Designing an antibody against a Bacillaceae DUF3906 domain-containing protein

The starting design is an antibody Fv that sits across a helix of the target, a DUF3906 domain-containing protein, and the neighbouring strands and loop. All structures and outcomes here are computed, not measured.

Target sequence: MNTYRIQMNCGQIAYLCDFFSQYEDEQIQTVLLSANRVQAVFEAKTPLDIEEAVKHLKQVFQLSKFGPGLYFTIKNM

Starting design: VH: QVQLQESGPGLVKPSETLSLTCTVSGSPLSLLTIHWVRQPPGKGLEGLGVIRVVGNTRYNSALMSRVTISKDNSKSQVSLKMSSLTAADTAVYYCARGLDYKGLDVWGQGTTVTVSS VL: DIQMTQSPSSLSASLGDRVTISCSASQGIGNYLNWYQQKPDGTVKLLIYYTSRLHSGVPSRFSGSGSGTDYTLTISSLQPEDIATYYCQQSYGYVYTFGGGTKLEIK

A model of the two together, with the target as the first chain:
Amino acid sequence: MNTYRIQMNCGQIAYLCDFFSQYEDEQIQTVLLSANRVQAVFEAKTPLDIEEAVKHLKQVFQLSKFGPGLYFTIKNM
Amino acid sequence: QVQLQESGPGLVKPSETLSLTCTVSGSPLSLLTIHWVRQPPGKGLEGLGVIRVVGNTRYNSALMSRVTISKDNSKSQVSLKMSSLTAADTAVYYCARGLDYKGLDVWGQGTTVTVSS
Amino acid sequence: DIQMTQSPSSLSASLGDRVTISCSASQGIGNYLNWYQQKPDGTVKLLIYYTSRLHSGVPSRFSGSGSGTDYTLTISSLQPEDIATYYCQQSYGYVYTFGGGTKLEIK
């Protein structure tokens, strides 16, 4: 089990916060640590390595109700 | 653990403005999305609106002309104000933490507001 | 706002019965459908989120299913502590809306 700090950026950051503040699936858990108008930082707990974790987070948000309409980035800190 | 508690007047007169406070503990309010929900006696739950992490708000379309939600992160308090009260606004008022993926996963105990002459 | 229609409005069943409550939305809500239990004392708790996922501490006799506009809550074997009113709620829109509720009583 690995713990990472993940930075997300989006002009509509509140919707990533609503989605990832206490997100959980079979692969990953995330908790919101901090946010401003365009950036949020999360703690991610996962058995995945960091590259697969970032890919997974991008995929799950892209498939959510807001993902297709937003430009966002997710990266390791 | 996030905990929420509503407070405010129990009795308010018609035409006045209701002012309720939701006090947040266990997590910084700056990291939370907070909803207000009410329930008139013998009726169902009705969402009033939401204030999100960076302070953006959305309101129930039937009530949006009368409802304002604001917050003070330094005091860990979310405020609900509702103007032009009538007897129809008599209800139990709840605040709740919201997540789009999980809905309203933490609720306060509720505070009863009676609108009467 | 998205309208939620819940049926039945009340239901009486015996202990051990399988109970089903239905909920429909005025438009597709992408499985952003949650279920809440309100006890007679007014306490509200999340039961199920995102159509079928059990919230922490919820007994496995509760389950949810559905897609698109039509969703269902099932209690597989009714217990005495399940006396409550049950609400569905969509979290797809910017403003969340609830069904009218189903009051469940035990015969």
């Amino acid at each position: 089990m690995n713990t990472y700090r993940i930075q997300m950026n989006c002009g509509q950051i509140a919707y990533l916060c609503d989605f990832f503040s206490q997100y959980e699936d079979e692969q990953i858990q995330t908790v919101l640590l901090s946010a401003n108008r365009v950036q949020a930082v999360f703690e991610a707990k996962t058995p995945l390595d960091i590259e697969e974790a970032v890919k997974h987070l991008k995929q799950v948000f892209q498939l959510s109700k807001f993902g297709p309409g937003l430009y966002f980035t997710i990266k390791n800190m | 653990q996030v905990q929420l508690q509503e407070s405010g007047p129990g009795l308010v007169k018609p035409s006045e403005t209701l002012s309720l406070t939701c006090t947040v503990s266990g997590s910084p309010l700056s990291l939370l999305t907070i909803h207000w929900v009410r329930q008139p006696p013998g009726k169902g739950l009705e969402g009033l609106g939401v204030i999100r992490v960076v302070g953006n708000t959305r309101y129930n379309s039937a009530l949006m002309s009368r409802v304002t939600i604001s917050k003070d992160n330094s005091k860990s308090q979310v405020s609900l104000k509702m103007s032009s009260l009538t007897a129809a606004d008599t209800a139990v008022y709840y605040c709740a933490r919201g997540l789009d993926y999980k809905g309203l996963d933490v609720w306060g105990q509720g505070t009863t507001v009676t609108v009467s002459s | 706002d998205i309208q939620m229609t819940q049926s039945p409005s009340s239901l009486s069943a015996s202990l051990g019965d399988r109970v089903t409550i239905s909920c429909s939305a005025s438009q597709g809500i992408g499985n952003y459908l949650n279920w809440y239990q309100q006890k007679p004392d007014g306490t509200v708790k999340l039961l199920i989120y995102y159509t079928s996922r059990l919230h922490s501490g919820v007994p496995s006799r509760f389950s949810g299913s559905g897609s698109g506009t039509d969703y269902t809550l099932t209690i597989s074997s009714l217990q005495p502590e399940d006396i409550a009113t049950y609400y569905c709620q969509q979290s797809y829109g910017y403003v969340y809306t609830f069904g009218g509720g189903t009051k469940l009583e035990i015969k």

Numbering is sequential along each chain. Binder residues are marked HC (heavy chain) or LC (light chain); unmarked residues are the target's. HC Thr33 and HC Arg52 engage Asp18 on the helix, while CDR-H3 reaches Gln22 and Tyr23. HC Asp100 and the LC loops surround Lys65.

1. Problem: HC Arg52 salt-bridges Asp18 and lies against Ala14 and Tyr15, HC Arg58 grazes Tyr15, and LC Arg53 grazes Glu24. Are HC R52Y, HC R58H and LC R53A predicted to be worth keeping? Solution: Yes, predicted binding improves greatly, and all three stay. HC Tyr52 covers Ala14, Tyr15 and Asp18, HC His58 hydrogen-bonds to Tyr15, and LC Ala53 makes no lasting contact. HC Val53 and HC Val54 gain packing too. A closer fit to the helix probably outweighs the lost salt bridge.

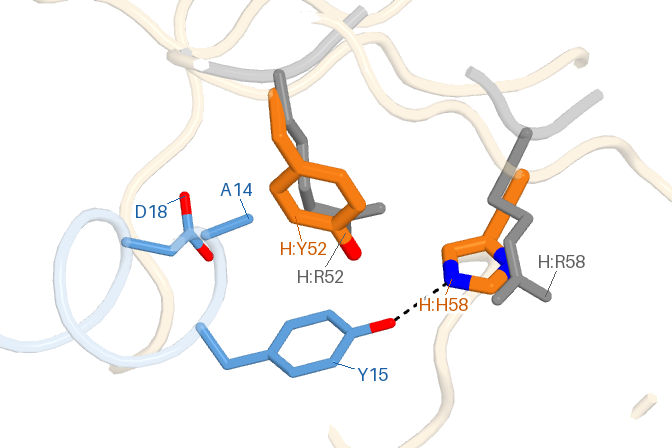
HC R52Y and HC R58H beside Ala14, Tyr15 and Asp18, with old side chains gray, new ones orange and target residues blue. Dashes in these pictures mark polar contacts in a single prediction; the text counts only contacts that most of the models share.

2. Problem: LC Tyr32 rests on Lys65 and hydrogen-bonds to its backbone; LC Gly93 brushes the same lysine. Do LC Y32L and G93E tighten predicted binding? Solution: No, it is far weaker, with no reliable pose. Leucine lacks tyrosine's hydroxyl, which may contribute.

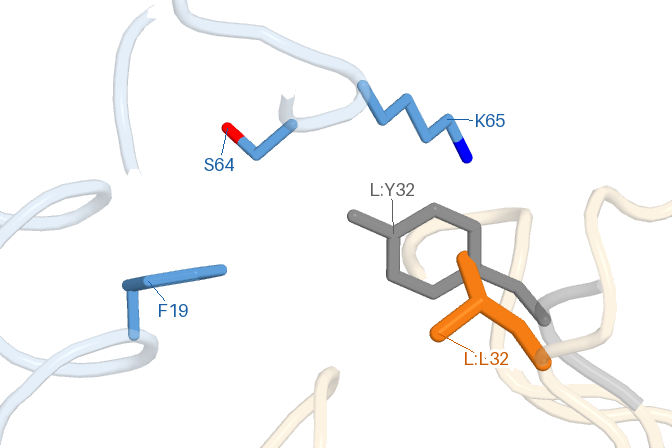
LC Y32L near Phe19, Ser64 and Lys65.

3. Problem: LC Ser91 and LC Tyr92 bond to Lys65 through their backbones, and the tyrosine also leans on it. Suppose LC S91N and Y92F are present. Is the modelled binder poorer? Solution: No, it is better, and both carry forward. Their contacts are unchanged, but HC Arg97 gains a hydrogen bond to Gln22, and CDR-H3 adds packing on Phe19 and Phe66. The benefit may be indirect.

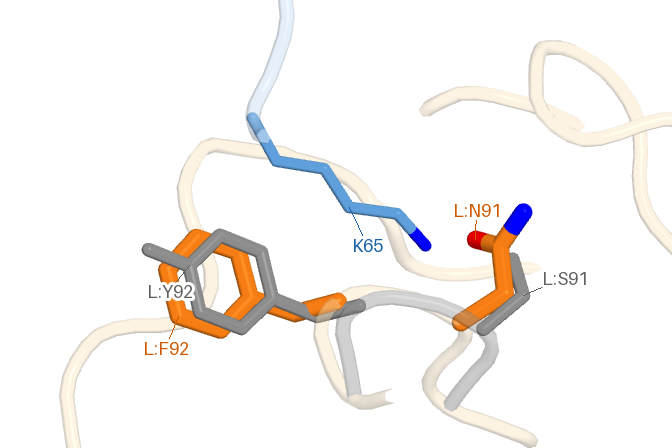
LC Y92F and LC S91N beside Lys65.

4. Problem: HC Tyr52 covers Ala14, Tyr15 and Asp18, while LC Gly93 skims Lys65. How does predicted binding with HC Y52I and LC G93R rank against the best design so far? Solution: Far below. The pose shifts, HC Ile52 only grazes Asp18, LC Arg93 finds no steady partner, and HC His58 loses Tyr15. Isoleucine seems too short to replace the ring.

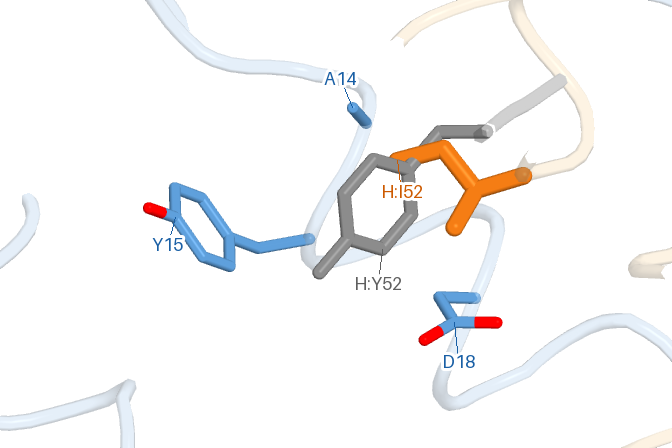
HC Y52I beside Ala14, Tyr15 and Asp18.

5. Problem: HC Asp100 salt-bridges Lys65 and touches Asp18, Phe19 and Phe66; LC Tyr32 holds Lys65's backbone. Would HC D100H and LC Y32N be worth adopting for predicted binding? Solution: No, it declines sharply, and no dependable pose emerges. Removing two partners of Lys65 together is a plausible cause.

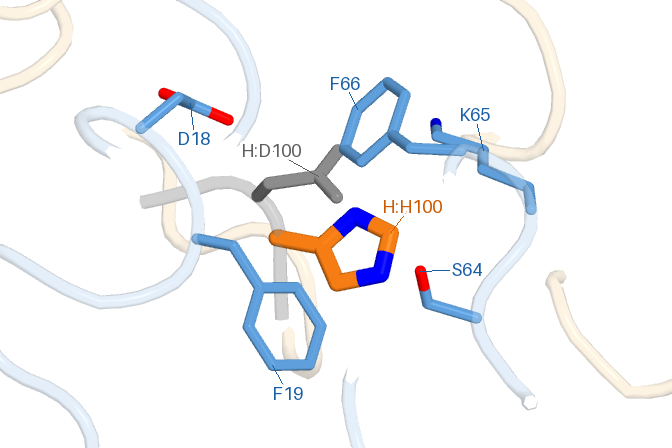
HC D100H amid Asp18, Phe19, Lys65 and Phe66.

6. Problem: HC Val53 touches Cys17 and Leu32, HC Leu99 touches Gln22, and LC Tyr94 lies against Tyr15 and Phe66. Are HC V53I, HC L99N and LC Y94F predicted to bind more tightly? Solution: No, far more weakly. HC Ile53 and LC Phe94 keep the same partners, while HC Asn99 moves to Asp18. Hydrogen bonds from HC His58 and HC Arg97 disappear, which may explain the loss.

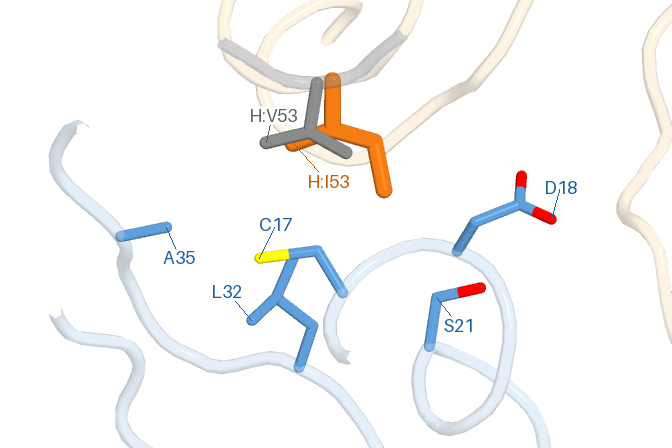
HC V53I near Cys17 and Leu32.

7. Problem: HC Leu99 touches Gln22. HC Tyr101 contacts Phe19, Gln22 and Tyr23 and bonds to the Gln22 and Glu24 backbone. LC Phe92 holds Lys65. Do HC L99S, HC Y101S and LC F92R make a poorer predicted binder? Solution: No, a better one, and all three are kept. HC Ser99 hydrogen-bonds to Gln22, HC Ser101 bonds to Phe19's backbone, and LC Arg92 preserves the Lys65 contacts. Small polar side chains may let CDR-H3 settle around Gln22, which HC Arg97 and HC Lys102 now press against.

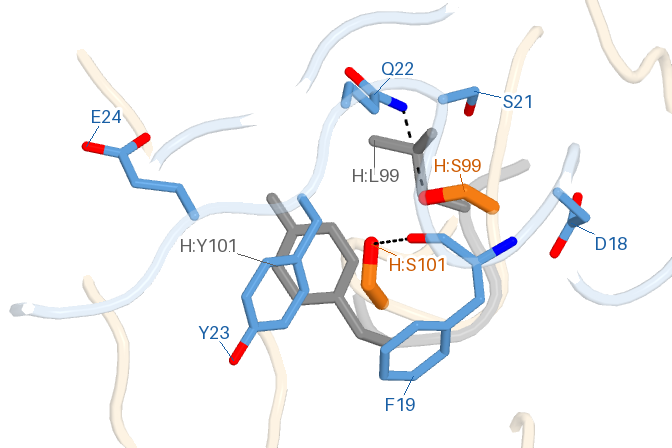
HC Y101S and HC L99S near Asp18, Phe19, Gln22 and Tyr23.

8. Problem: HC Thr33 hydrogen-bonds to Asp18, HC Val54 touches Ile13 and Ala14, and LC Arg92 holds Lys65. Where do HC T33Y, HC V54L and LC R92Q rank in predicted binding? Solution: Far below the best design so far, without a trustworthy pose. The larger HC side chains may crowd the helix.

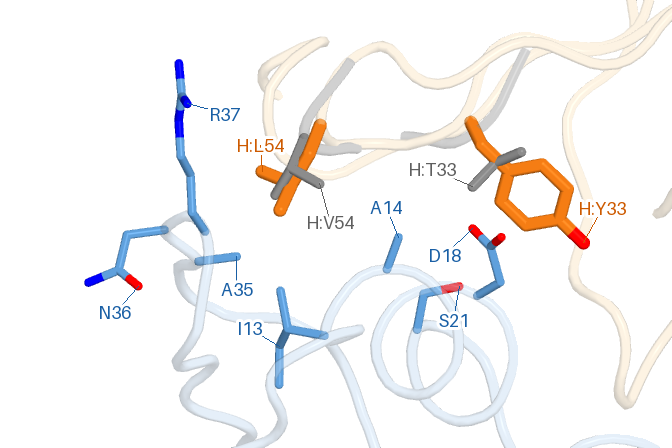
HC V54L and HC T33Y near Ile13, Ala14 and Asp18.

9. Problem: HC Asp105 hydrogen-bonds to Gln22, and the LC Asn91 and LC Arg92 backbones bond to Lys65. Are HC D105Q, LC N91D and LC R92Y worth keeping for predicted binding? Solution: No, it falls steeply. An acid near lysine could be attractive, but no credible pose forms and the cause remains unclear.

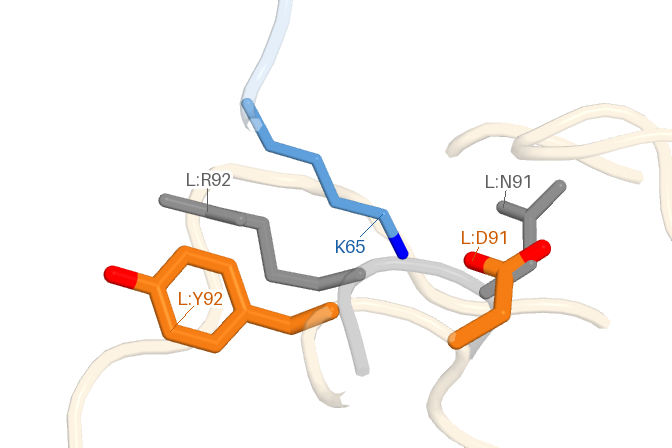
LC R92Y and LC N91D beside Lys65.

10. Problem: HC Thr33 engages Asp18, HC Val54 meets Ile13 and Ala14, and framework LC Tyr49 grazes Glu24. Is tighter binding expected with HC T33M, HC V54Y and LC Y49L? Solution: No, much weaker binding, with an unresolved pose. As in step 8, added bulk against the helix is a suspect, and methionine also lacks threonine's hydroxyl.

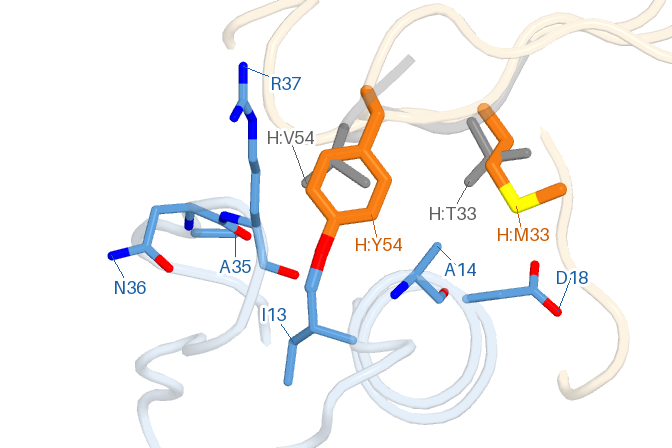
HC V54Y and HC T33M near Ile13, Ala14 and Asp18.

11. Problem: HC Arg97 bonds to Gln22, HC Gly98 skims Asp18 and Gln22, and HC Asp100 pairs with Lys65. Suppose HC R97K, G98R and D100E are present. Is the modelled binder poorer? Solution: Yes, much poorer, and its placement is uncertain. Two replacements conserve charge but alter reach, and arginine may not fit where glycine sits.

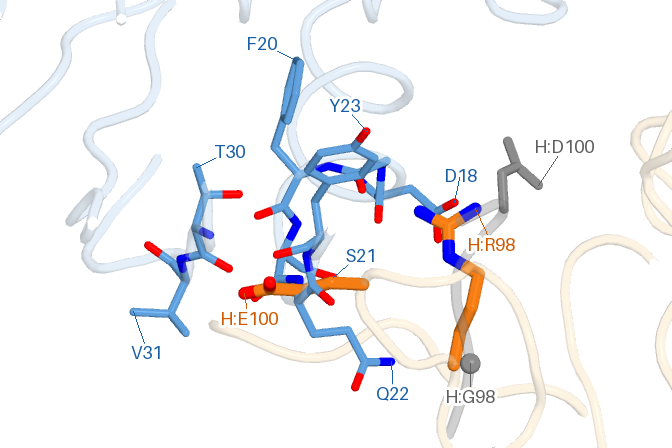
HC D100E and HC G98R, overlaid on the earlier design's pose, near Asp18, Phe19 and Gln22.

12. Problem: HC Ser99 touches Asp18 and bonds to Gln22, HC Leu104 has no steady contact, and LC Arg92 holds Lys65. How do HC S99L, HC L104F and LC R92F rank in predicted binding? Solution: Far below the best design so far. HC Leu99 meets Ser21 and Gln22 without a hydrogen bond, HC Phe104 stays disengaged, and LC Phe92 keeps Lys65. HC Arg97 and HC Lys102 lose their Gln22 packing, suggesting that leucine unsettles the loop.

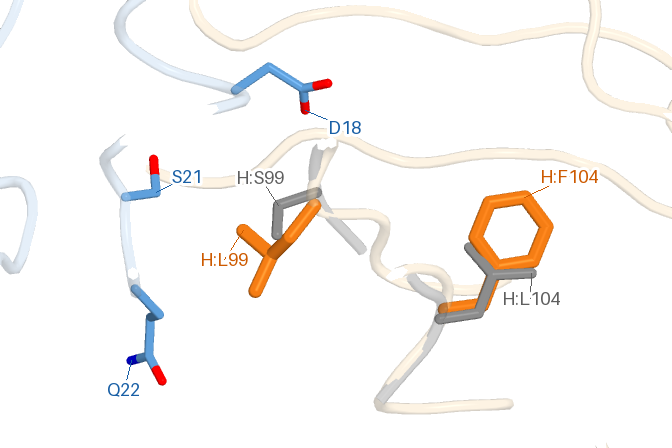
HC S99L and HC L104F, shown with Asp18, Ser21 and Gln22.

13. Problem: HC Tyr52 covers the helix, LC Asn91 bonds to Lys65, and LC Tyr96 grazes Asp18 and Lys65. Would adopting HC Y52V, LC N91D and LC Y96R help predicted binding? Solution: No, it declines greatly. HC Val52 only skims Ala14, LC Asp91 retains the backbone bond, and LC Arg96 puts positive charge beside Lys65. Lost packing and repulsion probably both contribute.

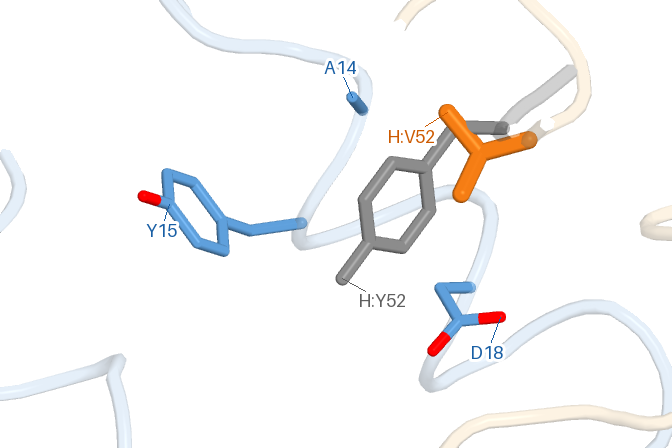
HC Y52V beside Ala14, Tyr15 and Asp18.

14. Problem: HC Tyr52 lies over Ala14, Tyr15 and Asp18, and HC Asp105 bonds to Gln22. Do HC Y52I and D105Y tighten modelled binding? Solution: No, it is far weaker. HC Ile52 makes only glancing contact, and HC Tyr105 trades the hydrogen bond for packing. HC His58 again loses Tyr15, suggesting that the HC Tyr52 ring supports its neighbours.

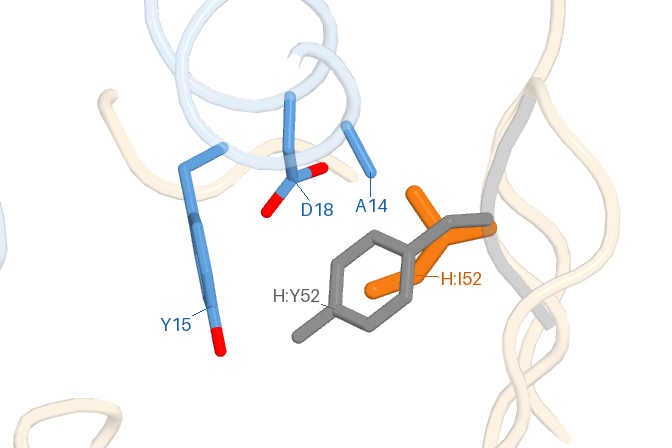
HC Y52I beside Ala14, Tyr15 and Asp18.

15. Problem: HC Ser101 bonds to Phe19's backbone and touches Tyr23; LC Tyr94 meets Tyr15 and Phe66. Do HC S101D and LC Y94F make a poorer predicted binder? Solution: Yes, a far poorer one, lacking a convincing pose. Aspartate may be unwelcome near Asp18 and Glu24, though the lost LC hydroxyl could also matter.

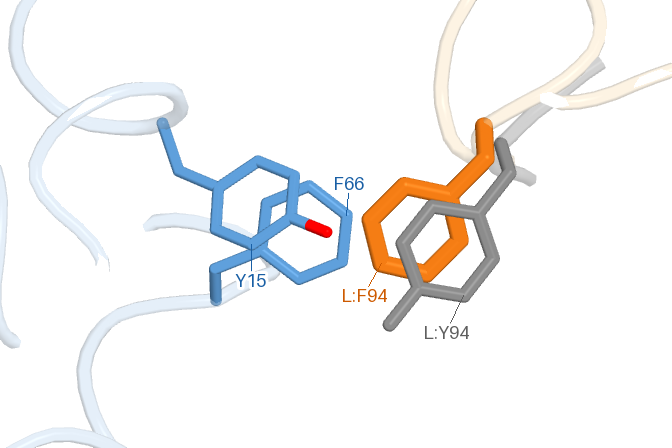
LC Y94F, overlaid on the earlier design's pose, beside Tyr15 and Phe66.

16. Problem: HC Ser99 bonds to Gln22, LC Arg92 holds Lys65, and LC Tyr94 touches Tyr15 and Phe66. Where do HC S99L, LC R92Y and LC Y94F rank in predicted binding? Solution: Far below the best design so far. Both LC positions keep their partners, but HC Leu99 merely rests on Gln22, and HC Arg97 loses packing there. As in step 12, a looser grip on Gln22 may be responsible.

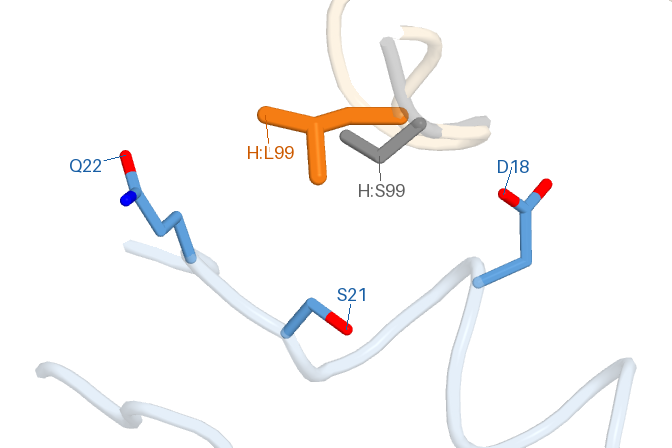
HC S99L near Asp18, Ser21 and Gln22.

17. Problem: HC Thr33 bonds to and presses against Asp18, HC Arg97 grips Gln22, and HC Asp100 salt-bridges Lys65 while lying near the like-charged Asp18. Are HC T33S, R97Q and D100S predicted to be worth keeping? Solution: No, predicted binding drops sharply. Both serines hydrogen-bond to Asp18, but the threonine packing and the salt bridge vanish, and HC Gln97 hardly reaches Gln22. These losses apparently outweigh the relief from repulsion.

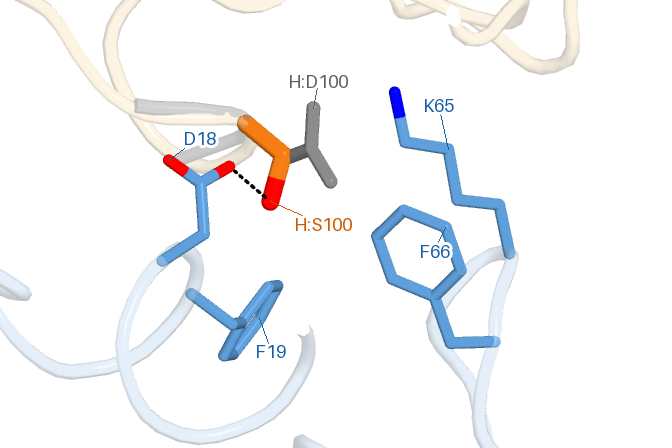
HC D100S amid Asp18, Phe19, Lys65 and Phe66.

The best design overall comes from step 7 and is predicted, with a confidently modelled interface, to bind far better than the start. It carries HC R52Y, R58H, L99S and Y101S, with LC R53A, S91N and Y92R.

Final design: VH: QVQLQESGPGLVKPSETLSLTCTVSGSPLSLLTIHWVRQPPGKGLEGLGVIYVVGNTHYNSALMSRVTISKDNSKSQVSLKMSSLTAADTAVYYCARGSDSKGLDVWGQGTTVTVSS VL: DIQMTQSPSSLSASLGDRVTISCSASQGIGNYLNWYQQKPDGTVKLLIYYTSALHSGVPSRFSGSGSGTDYTLTISSLQPEDIATYYCQQNRGYVYTFGGGTKLEIK

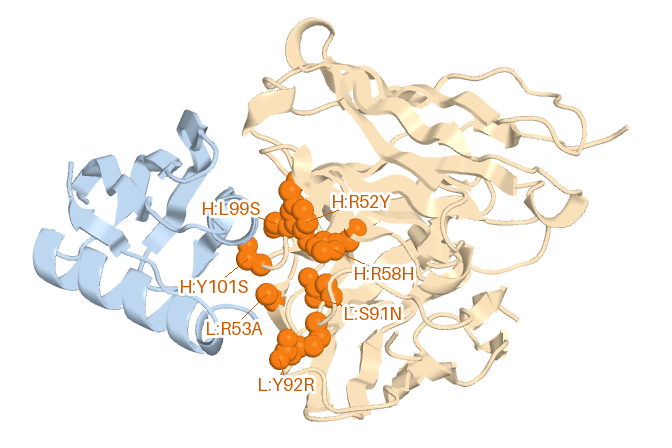
The final complex, with the target pale blue, the binder pale orange and side chains that differ from the start as orange spheres.

Because replacements come in groups, individual preferences are inferences. Along the helix, the predictions favor a broad ring at HC Tyr52, a hydrogen-bonding HC His58, and compact HC Thr33 and HC Val54. Around Gln22 and Phe19, they favor small hydroxyl side chains at HC Ser99 and HC Ser101, with HC Arg97 and HC Asp105 as polar partners. Lys65 appears to want the charge of HC Asp100, the ring and hydroxyl of LC Tyr32, and backbone bonds from LC positions 91 to 93, with LC Tyr94 covering nearby Tyr15 and Phe66. The predictions discourage short branched residues at HC 52, bulk at HC 33, 54 and 98, a return to leucine at HC 99, an acid at HC 101, and positive charge at LC 96.